Scientist: The target is a bacterial DUF1456 family protein: MTNNDVFRRLRYAMNMNTQAVVETFRLSGMKMGQADITSLVKKEDEEGYKECSDEVLEAFLDGFIALKRGKREGEPETRKDEVLLTNNDILKKIRIALALKEDEMLMLFKLAHFPVSKSELSAVFRAKGQENYKPCGDQMLRNFLKGLTVKYRETPAK

The starting minibinder is: QEEDEEEFLERLDELEEEFRELLNAFIRELLKDNDGDEEEIYEMAIELFDILDLFMDELRERQ

Co-folded model of the target and the binder:
Amino acid sequence: MTNNDVFRRLRYAMNMNTQAVVETFRLSGMKMGQADITSLVKKEDEEGYKECSDEVLEAFLDGFIALKRGKREGEPETRKDEVLLTNNDILKKIRIALALKEDEMLMLFKLAHFPVSKSELSAVFRAKGQENYKPCGDQMLRNFLKGLTVKYRETPAK
Amino acid sequence: QEEDEEEFLERLDELEEEFRELLNAFIRELLKDNDGDEEEIYEMAIELFDILDLFMDELRERQ
Repeated sequence: MTNNDVFRRLRYAMNMNTQAVVETFRLSGMKMGQADITSLVKKEDEEGYKECSDEVLEAFLDGFIALKRGKREGEPETRKDEVLLTNNDILKKIRIALALKEDEMLMLFKLAHFPVSKSELSAVFRAKGQENYKPCGDQMLRNFLKGLTVKYRETPAK
Repeated sequence: QEEDEEEFLERLDELEEEFRELLNAFIRELLKDNDGDEEEIYEMAIELFDILDLFMDELRERQ
């Protein structure tokens, strides 16, 4: 799963139009125009496709945190260029943005028909190199994003 | 002139919001009885909203 896929799925789950996406990037200090955003949502074989870098996705996620929680003073805005943004990092930033407790996290996975145990979830949030650390796989992250979609689009309608 | 443009953009924002809600409700109805196609509908819905955003962006640029 690419950073472009993560971006598109999160944008959809949160029902964000282009204006909302531009504002989210601005909150982290990154200027993104309409054309930049169009390039990020293209498929790899489409004309105008541009790869979403870890720096761009991290800026979006940090902006998303600011959007949902407000800007935090003293927090670093920029990471070193060679620092990988892992699926664990992505999951953690979304959890922070939405202030999701353990039971809410477990319910999101249940909504996506991908149940996760308490111990598995705890392991994903441990620091890399600690005992019982578990890397978050692409399947787990995809199902988390699907669970978000189910939850946020279950608003009564019609 | 700018007042007319601002009023038009505000109406576009309202219309977009209404249309997005209608599409969300439509997708929800499709998913109720299509458990075998859930993943396909999910992927198509993402693409549908991408197209909507491009359309709305184009409309706003012409102002």

All structures and binding outcomes here are computed, not measured.

Do leucine in place of the binder's Tyr42 and aspartate in place of Glu61, both on helix 2, leave the target bound more firmly than the starting design does?

Colleague: No, far less firmly, the prediction says. Tyr42 lies against target Tyr12, Lys146 and Thr149, and Glu61 hydrogen-bonds to target Gln34. With both shortened, no reliable binding arrangement emerges, and either mutation could be responsible.

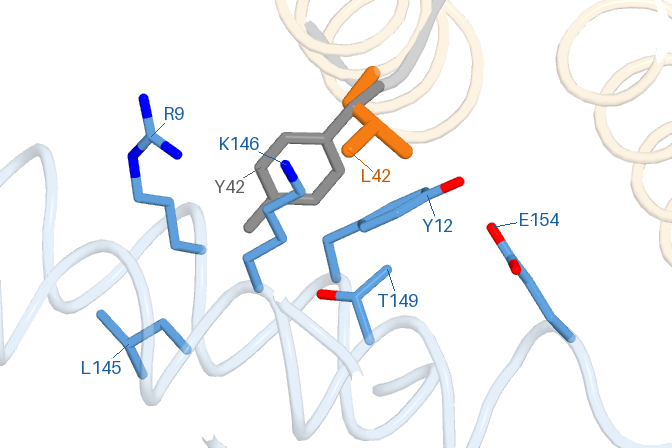
Leucine in place of Tyr42 near target Tyr12, Lys146 and Thr149, with the old side chain gray, the new orange and target residues blue. These views use one predicted model apiece and draw its polar contacts as dashes; the description keeps to bonds found in a majority of the models.

Scientist: True or false: a candidate with asparagine in place of Glu16 and valine in place of Ile46 binds about as well as the starting design.

Colleague: False; predicted binding is far worse. Glu16, on helix 1, hydrogen-bonds to target Asn17, while Ile46, on helix 2, rests on target Arg8 and Tyr12. Both replacements have less reach, but the placement is too uncertain to show what gives way.

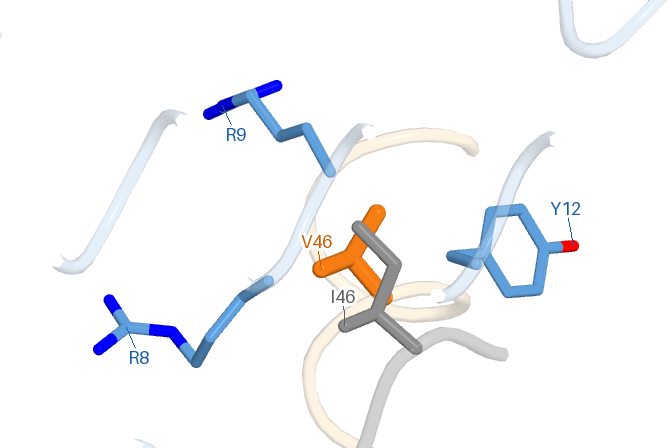
Valine in place of Ile46, with target Arg8, Arg9 and Tyr12.

Scientist: With asparagine in place of Asp53 and alanine in place of Leu54, would you call the binder stronger or weaker?

Colleague: Stronger, as modelled, so this becomes the current lead. Asn53 still touches target Arg11 and Asn17 but gives up the Arg11 salt bridge, and Ala54 loses leucine's contact with target Thr38. Elsewhere, binder Phe49 gains contact with Arg11 and Tyr42 hydrogen-bonds to target Thr149. The helix may seat better, though neither mutation can take individual credit.

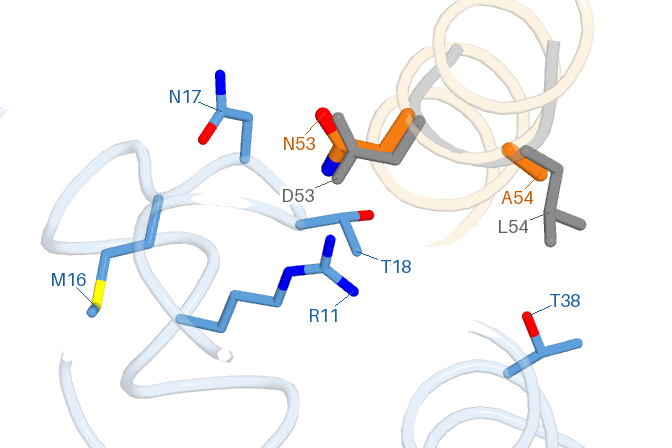
Asparagine and alanine in place of Asp53 and Leu54, with target Arg11, Asn17 and Thr38.

Scientist: Do glutamate in place of Asp50 and asparagine in place of Arg60 weaken the binder?

Colleague: Yes, greatly, by prediction. On helix 2, Asp50 pairs with target Arg8 and touches Val41, while Arg60 only grazes target Gln19. The candidate has no dependable placement, and those contacts don't explain why.

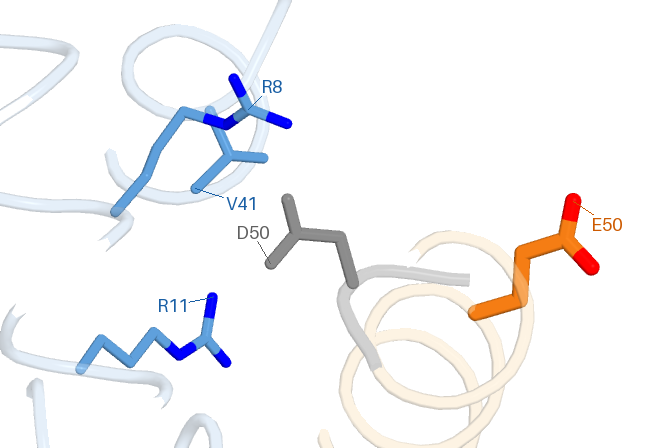
Glutamate in place of Asp50, overlaid on the earlier pose beside target Arg8, Arg11 and Val41.

Scientist: Is lysine in place of Leu31 expected to enhance or reduce affinity?

Colleague: It is expected to reduce it sharply. Leu31, on helix 1, leans against target Glu154. Lysine might seem a natural partner for that acid, yet no convincing complex forms. Perhaps leucine's hydrophobic bulk helps hold the binder's shape.

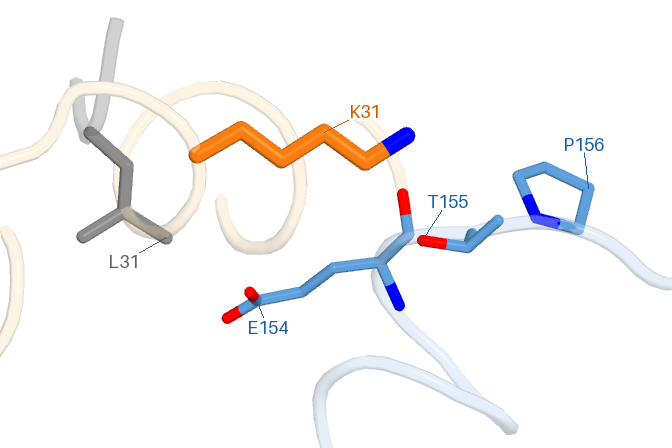
Lysine in place of Leu31, overlaid on the earlier pose beside target Glu154, Thr155 and Pro156.

Scientist: I'm curious whether lysine in place of Glu16 holds the target more firmly than the current lead.

Colleague: No, much less firmly in the model. Glutamate hydrogen-bonds to target Asn17, whereas lysine finds no lasting partner. The binder shifts, and helix 1 also loses hydrogen bonds to target Asn15 and Arg153. Added positive charge may be unwelcome on this arginine-rich surface.

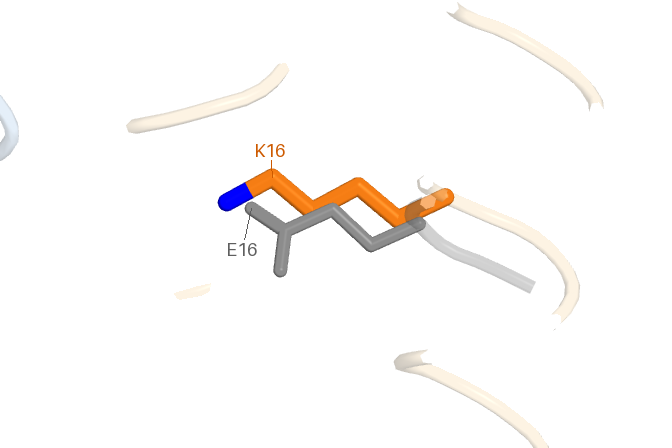
Lysine in place of Glu16, with the old binder overlaid on the new pose.

Scientist: Phenylalanine in place of Arg28 binds about as well as the current lead. True or false?

Colleague: False; it is computed to bind worse. Arg28, on helix 1, hydrogen-bonds to the target backbone at Arg153 and Glu154. Phenylalanine cannot donate those bonds, and instead meets target Val150 with the binder positioned differently.

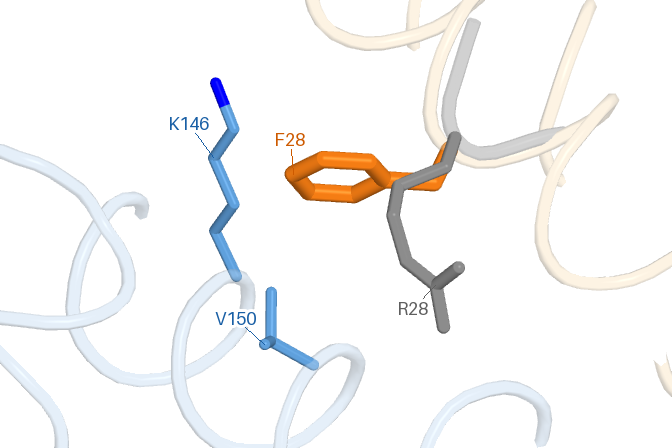
Phenylalanine in place of Arg28 near target Lys146 and Val150, with the old binder overlaid on the new pose.

Scientist: Would serine in place of Tyr42, with leucine in place of Arg60, make a stronger or weaker binder?

Colleague: A far weaker one is predicted, with no trustworthy placement. Serine keeps a hydroxyl but lacks the ring that covers target Tyr12 and Thr149. That is a plausible cause, though the loss of Arg60 could contribute despite its faint contact.

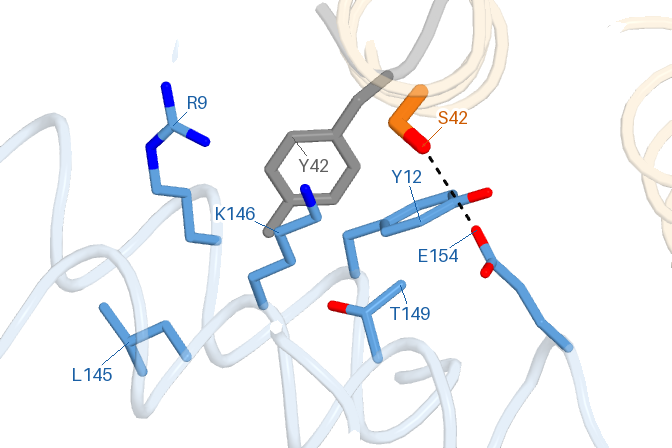
Serine in place of Tyr42, with target Tyr12, Lys146 and Thr149.

Scientist: Do aspartate in place of Phe49 and glutamate in place of Asp50 weaken binding?

Colleague: No, predicted binding is about unchanged, and the current lead stays. Phe49, on helix 2, nestles among target Arg11, Tyr12, Asn15, Met16 and Arg153. Aspartate keeps the Tyr12 contact and forms a salt bridge with Arg153, which may offset the lost packing. Glu50 preserves the contacts with target Arg8 and Val41, so it is tolerable in this combination.

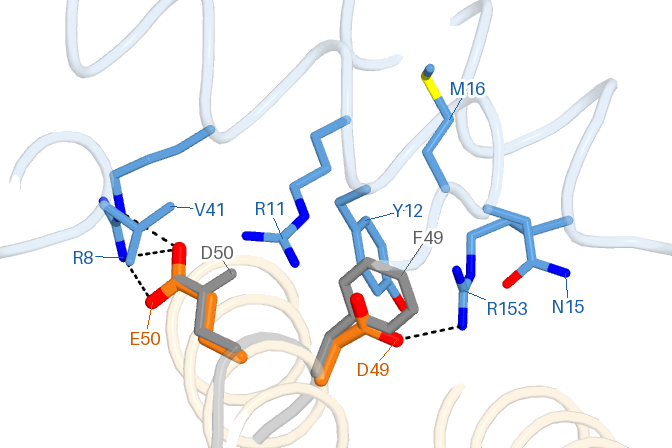
Aspartate and glutamate in place of Phe49 and Asp50, with target Arg8, Tyr12, Val41 and Arg153.

Scientist: Should we expect asparagine in place of Arg20 to enhance or reduce affinity?

Colleague: It is expected to enhance it greatly, and this becomes the current lead. Arg20, on helix 1, hydrogen-bonds to the backbone of target Asn15. Asn20 bonds to target Arg153 instead, and nearby binder Asn24 engages Arg153 more closely, while Arg28 lets go of it. A small neutral amide probably suits that arginine better than another positive charge does.

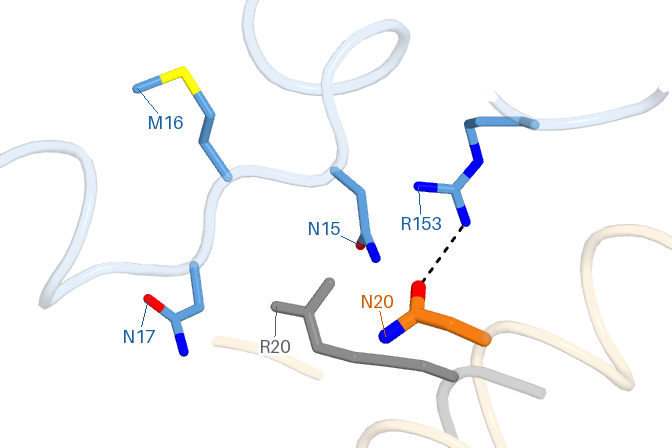
Asparagine in place of Arg20, with target Asn15, Asn17 and Arg153.

Scientist: Is the target held more firmly with isoleucine in place of Phe49 and glutamine in place of Asp57?

Colleague: No, far less firmly by prediction, with no well-defined complex. Branched isoleucine may fit poorly where the flat ring sits by target Arg11 and Tyr12. Glutamine could also disturb Asp57's hydrogen bond to target Thr18 and its contact with Gln34. This candidate cannot separate the effects.

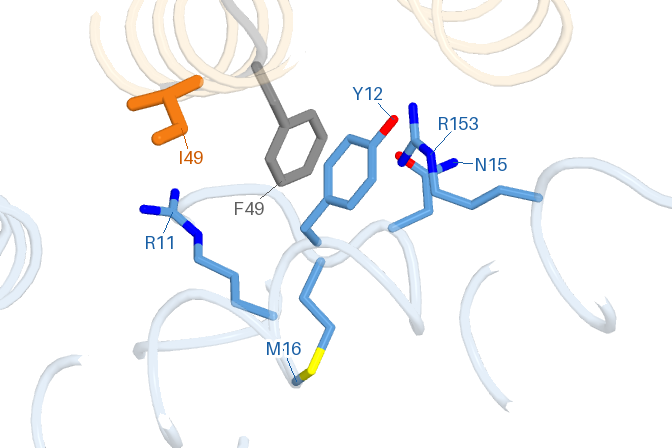
Isoleucine in place of Phe49, overlaid on the earlier pose among target Arg11, Tyr12, Asn15 and Arg153.

Scientist: True or false: aspartate in place of Glu61, alone, binds about as well as the current lead.

Colleague: True, about equally in the model, and it isn't carried forward. The shorter acid still hydrogen-bonds to target Gln34. That points toward Leu42 as the trouble in the first candidate, although the background differs.

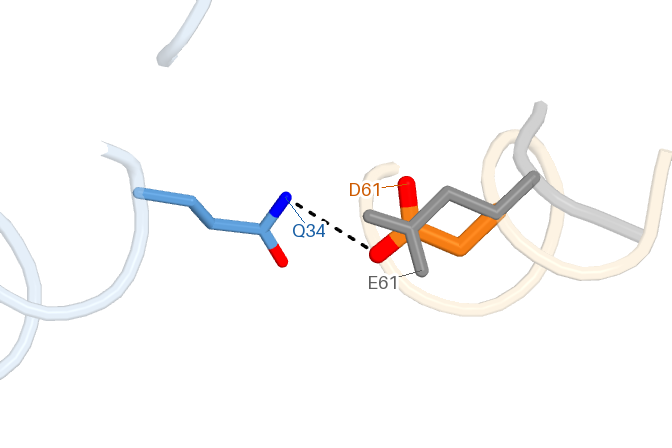
Aspartate in place of Glu61, with target Gln34.

Scientist: Stronger or weaker, with arginine in place of Glu38 and tyrosine in place of Glu61?

Colleague: Much weaker, as computed, and the binder's position is uncertain. Glu38, early in helix 2, forms a salt bridge with target Lys146, which arginine would probably repel. Tyrosine also brings a bulky ring to the Gln34 contact, so either could matter.

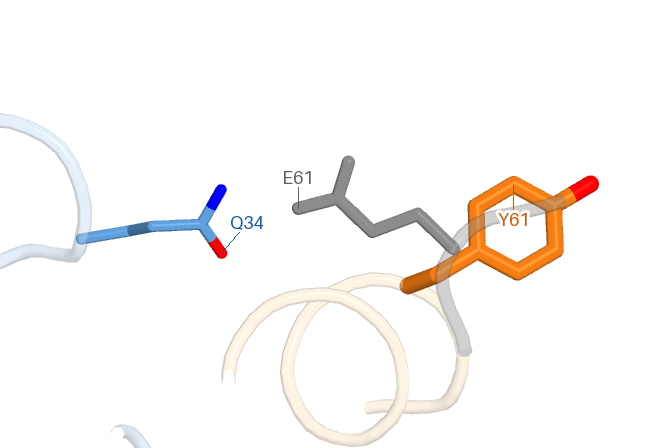
Tyrosine in place of Glu61, overlaid on the earlier pose beside target Gln34.

Scientist: Do arginine in place of Tyr42 and leucine in place of Phe49 make the binder weaker?

Colleague: Yes, far weaker in the prediction. Arg42 turns tyrosine's hydrogen bond with target Glu154 into a salt bridge, but loses the Thr149 contact and sits near positively charged Lys146. Leu49 retains only target Tyr12 from phenylalanine's broad patch. The new bridge apparently cannot repay the combined losses.

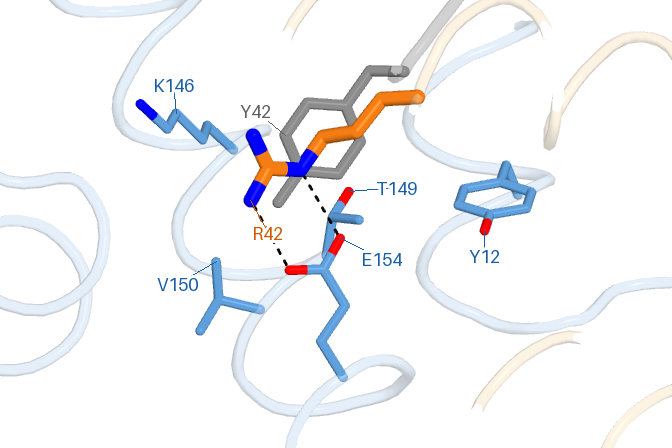
Arginine in place of Tyr42, with target Lys146, Thr149 and Glu154.

Scientist: Are aspartate in place of Glu39 and leucine in place of Tyr42 expected to enhance or reduce affinity?

Colleague: They are expected to reduce it. Glu39, on helix 2, bridges to target Arg9 and Arg142, while the shorter aspartate pairs with Lys146 instead. Leu42 still touches Lys146 but loses target Thr149 and, lacking a hydroxyl, the bond to Glu154. Both mutations may contribute.

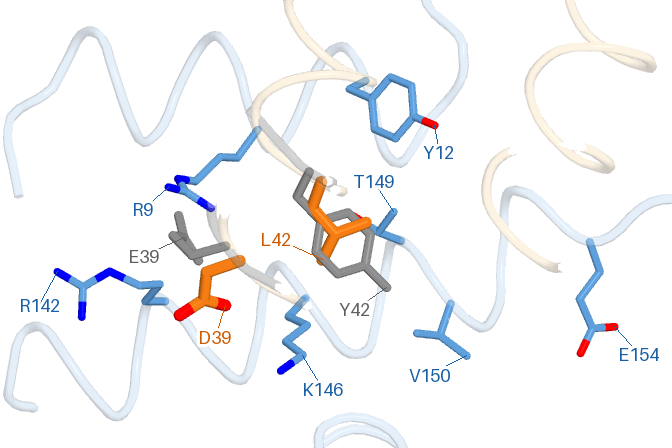
Leucine and aspartate in place of Tyr42 and Glu39, with target Arg9, Arg142, Lys146 and Glu154.

Scientist: Does asparagine in place of Glu38 give a firmer hold than the current lead?

Colleague: No, the modelled hold is far looser. Shorter and uncharged, asparagine loses the salt bridge to target Lys146 and makes no stable contact. Binder Glu39 picks up that lysine, but Glu16 and Tyr42 lose their hydrogen bonds to the target. This suggests Glu38 helps anchor the whole arrangement.

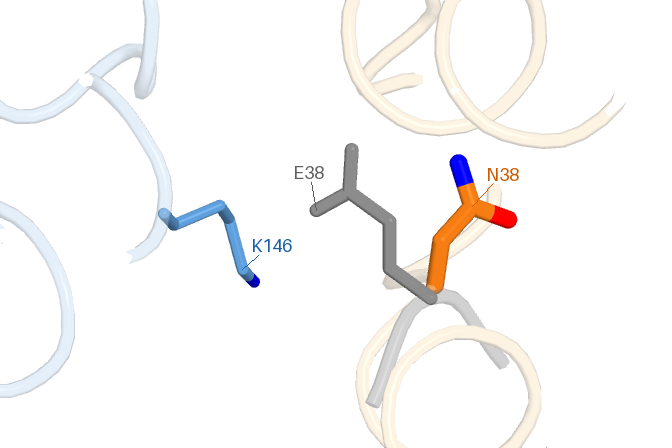
Asparagine in place of Glu38, with target Lys146.

Scientist: Arginine in place of Ala45 binds about as well as the current lead. True or false?

Colleague: False; it is predicted to bind far worse. Ala45, on helix 2, sits against target Tyr12. Arginine adds a hydrogen bond there and a salt bridge to target Glu154, but brings positive charge close to Arg153. Binder Asn20 and Asn24 lose their hold on Arg153, which likely outweighs the gains.

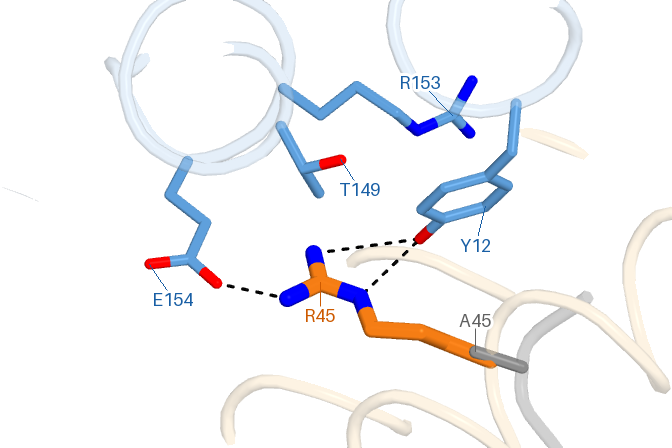
Arginine in place of Ala45, with target Tyr12, Arg153 and Glu154.

Scientist: Would you call the binder stronger or weaker with valine in place of Glu39?

Colleague: Weaker, by prediction. The salt bridges to target Arg9 and Arg142 vanish, and valine makes no consistent contact. A short hydrocarbon offers little to those charges.

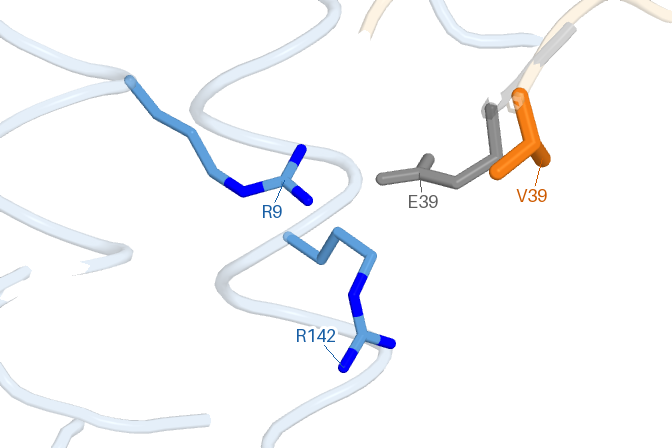
Valine in place of Glu39, with target Arg9 and Arg142.

Scientist: Do aspartate in place of Glu47 and glutamate in place of Asp50 weaken the binder?

Colleague: No, they strengthen predicted binding, and both are kept. On helix 2, Asp47 retains the salt bridge to target Lys43 with less packing. Glu50 retains the Val41 contact and the bridge, now to target Arg11, and also lies along that arginine. The acids' lengths may fit better, but neither mutation is tested alone.

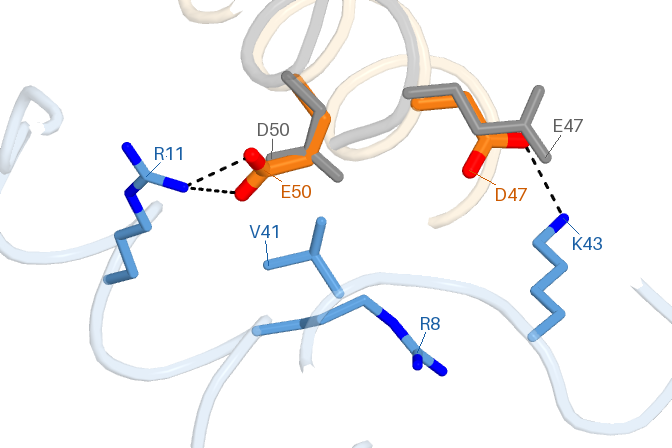
Glutamate and aspartate in place of Asp50 and Glu47, with target Arg11, Val41 and Lys43.

Scientist: Which design is best overall?

Colleague: That one, with predicted binding far better than the start and a confidently modelled interface. It carries Asn20, Asp47, Glu50, Asn53 and Ala54: QEEDEEEFLERLDELEEEFNELLNAFIRELLKDNDGDEEEIYEMAIDLFEILNAFMDELRERQ

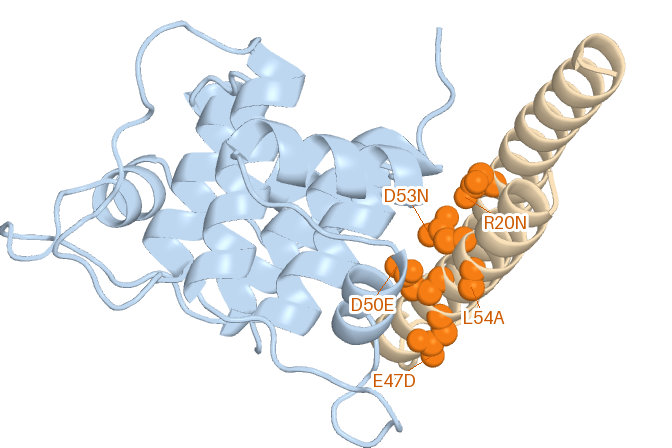
The final complex, with the target pale blue, the binder pale orange and the changed side chains as orange spheres.

Scientist: What does this target want from a binder?

Colleague: The predictions favor acids along helix 2 facing the target's positive charges: Glu38 at Lys146, Glu39 and Glu43 at Arg9, Asp47 at Lys43, and Glu50 at Arg11. Among these, binder Tyr42 supplies a ring for target Lys146 and Thr149 and a hydroxyl for Glu154. Small Ala45, hydrophobic Ile46 and Phe49 surround target Tyr12, although aspartate is tolerated at 49 alongside Glu50. Farther along, binder Asp57 bonds to target Thr18, and either acid at 61 reaches Gln34.

On helix 1, the predictions favor Glu16 for target Asn17, neutral amides at 20 and 24 for Arg153, and keeping Arg28 and Leu31. They disfavor stripping the charge from binder positions 38 or 39, replacing Tyr42 in any combination tried, and adding positive charge at 16, 31 or 45, even where it gains a salt bridge.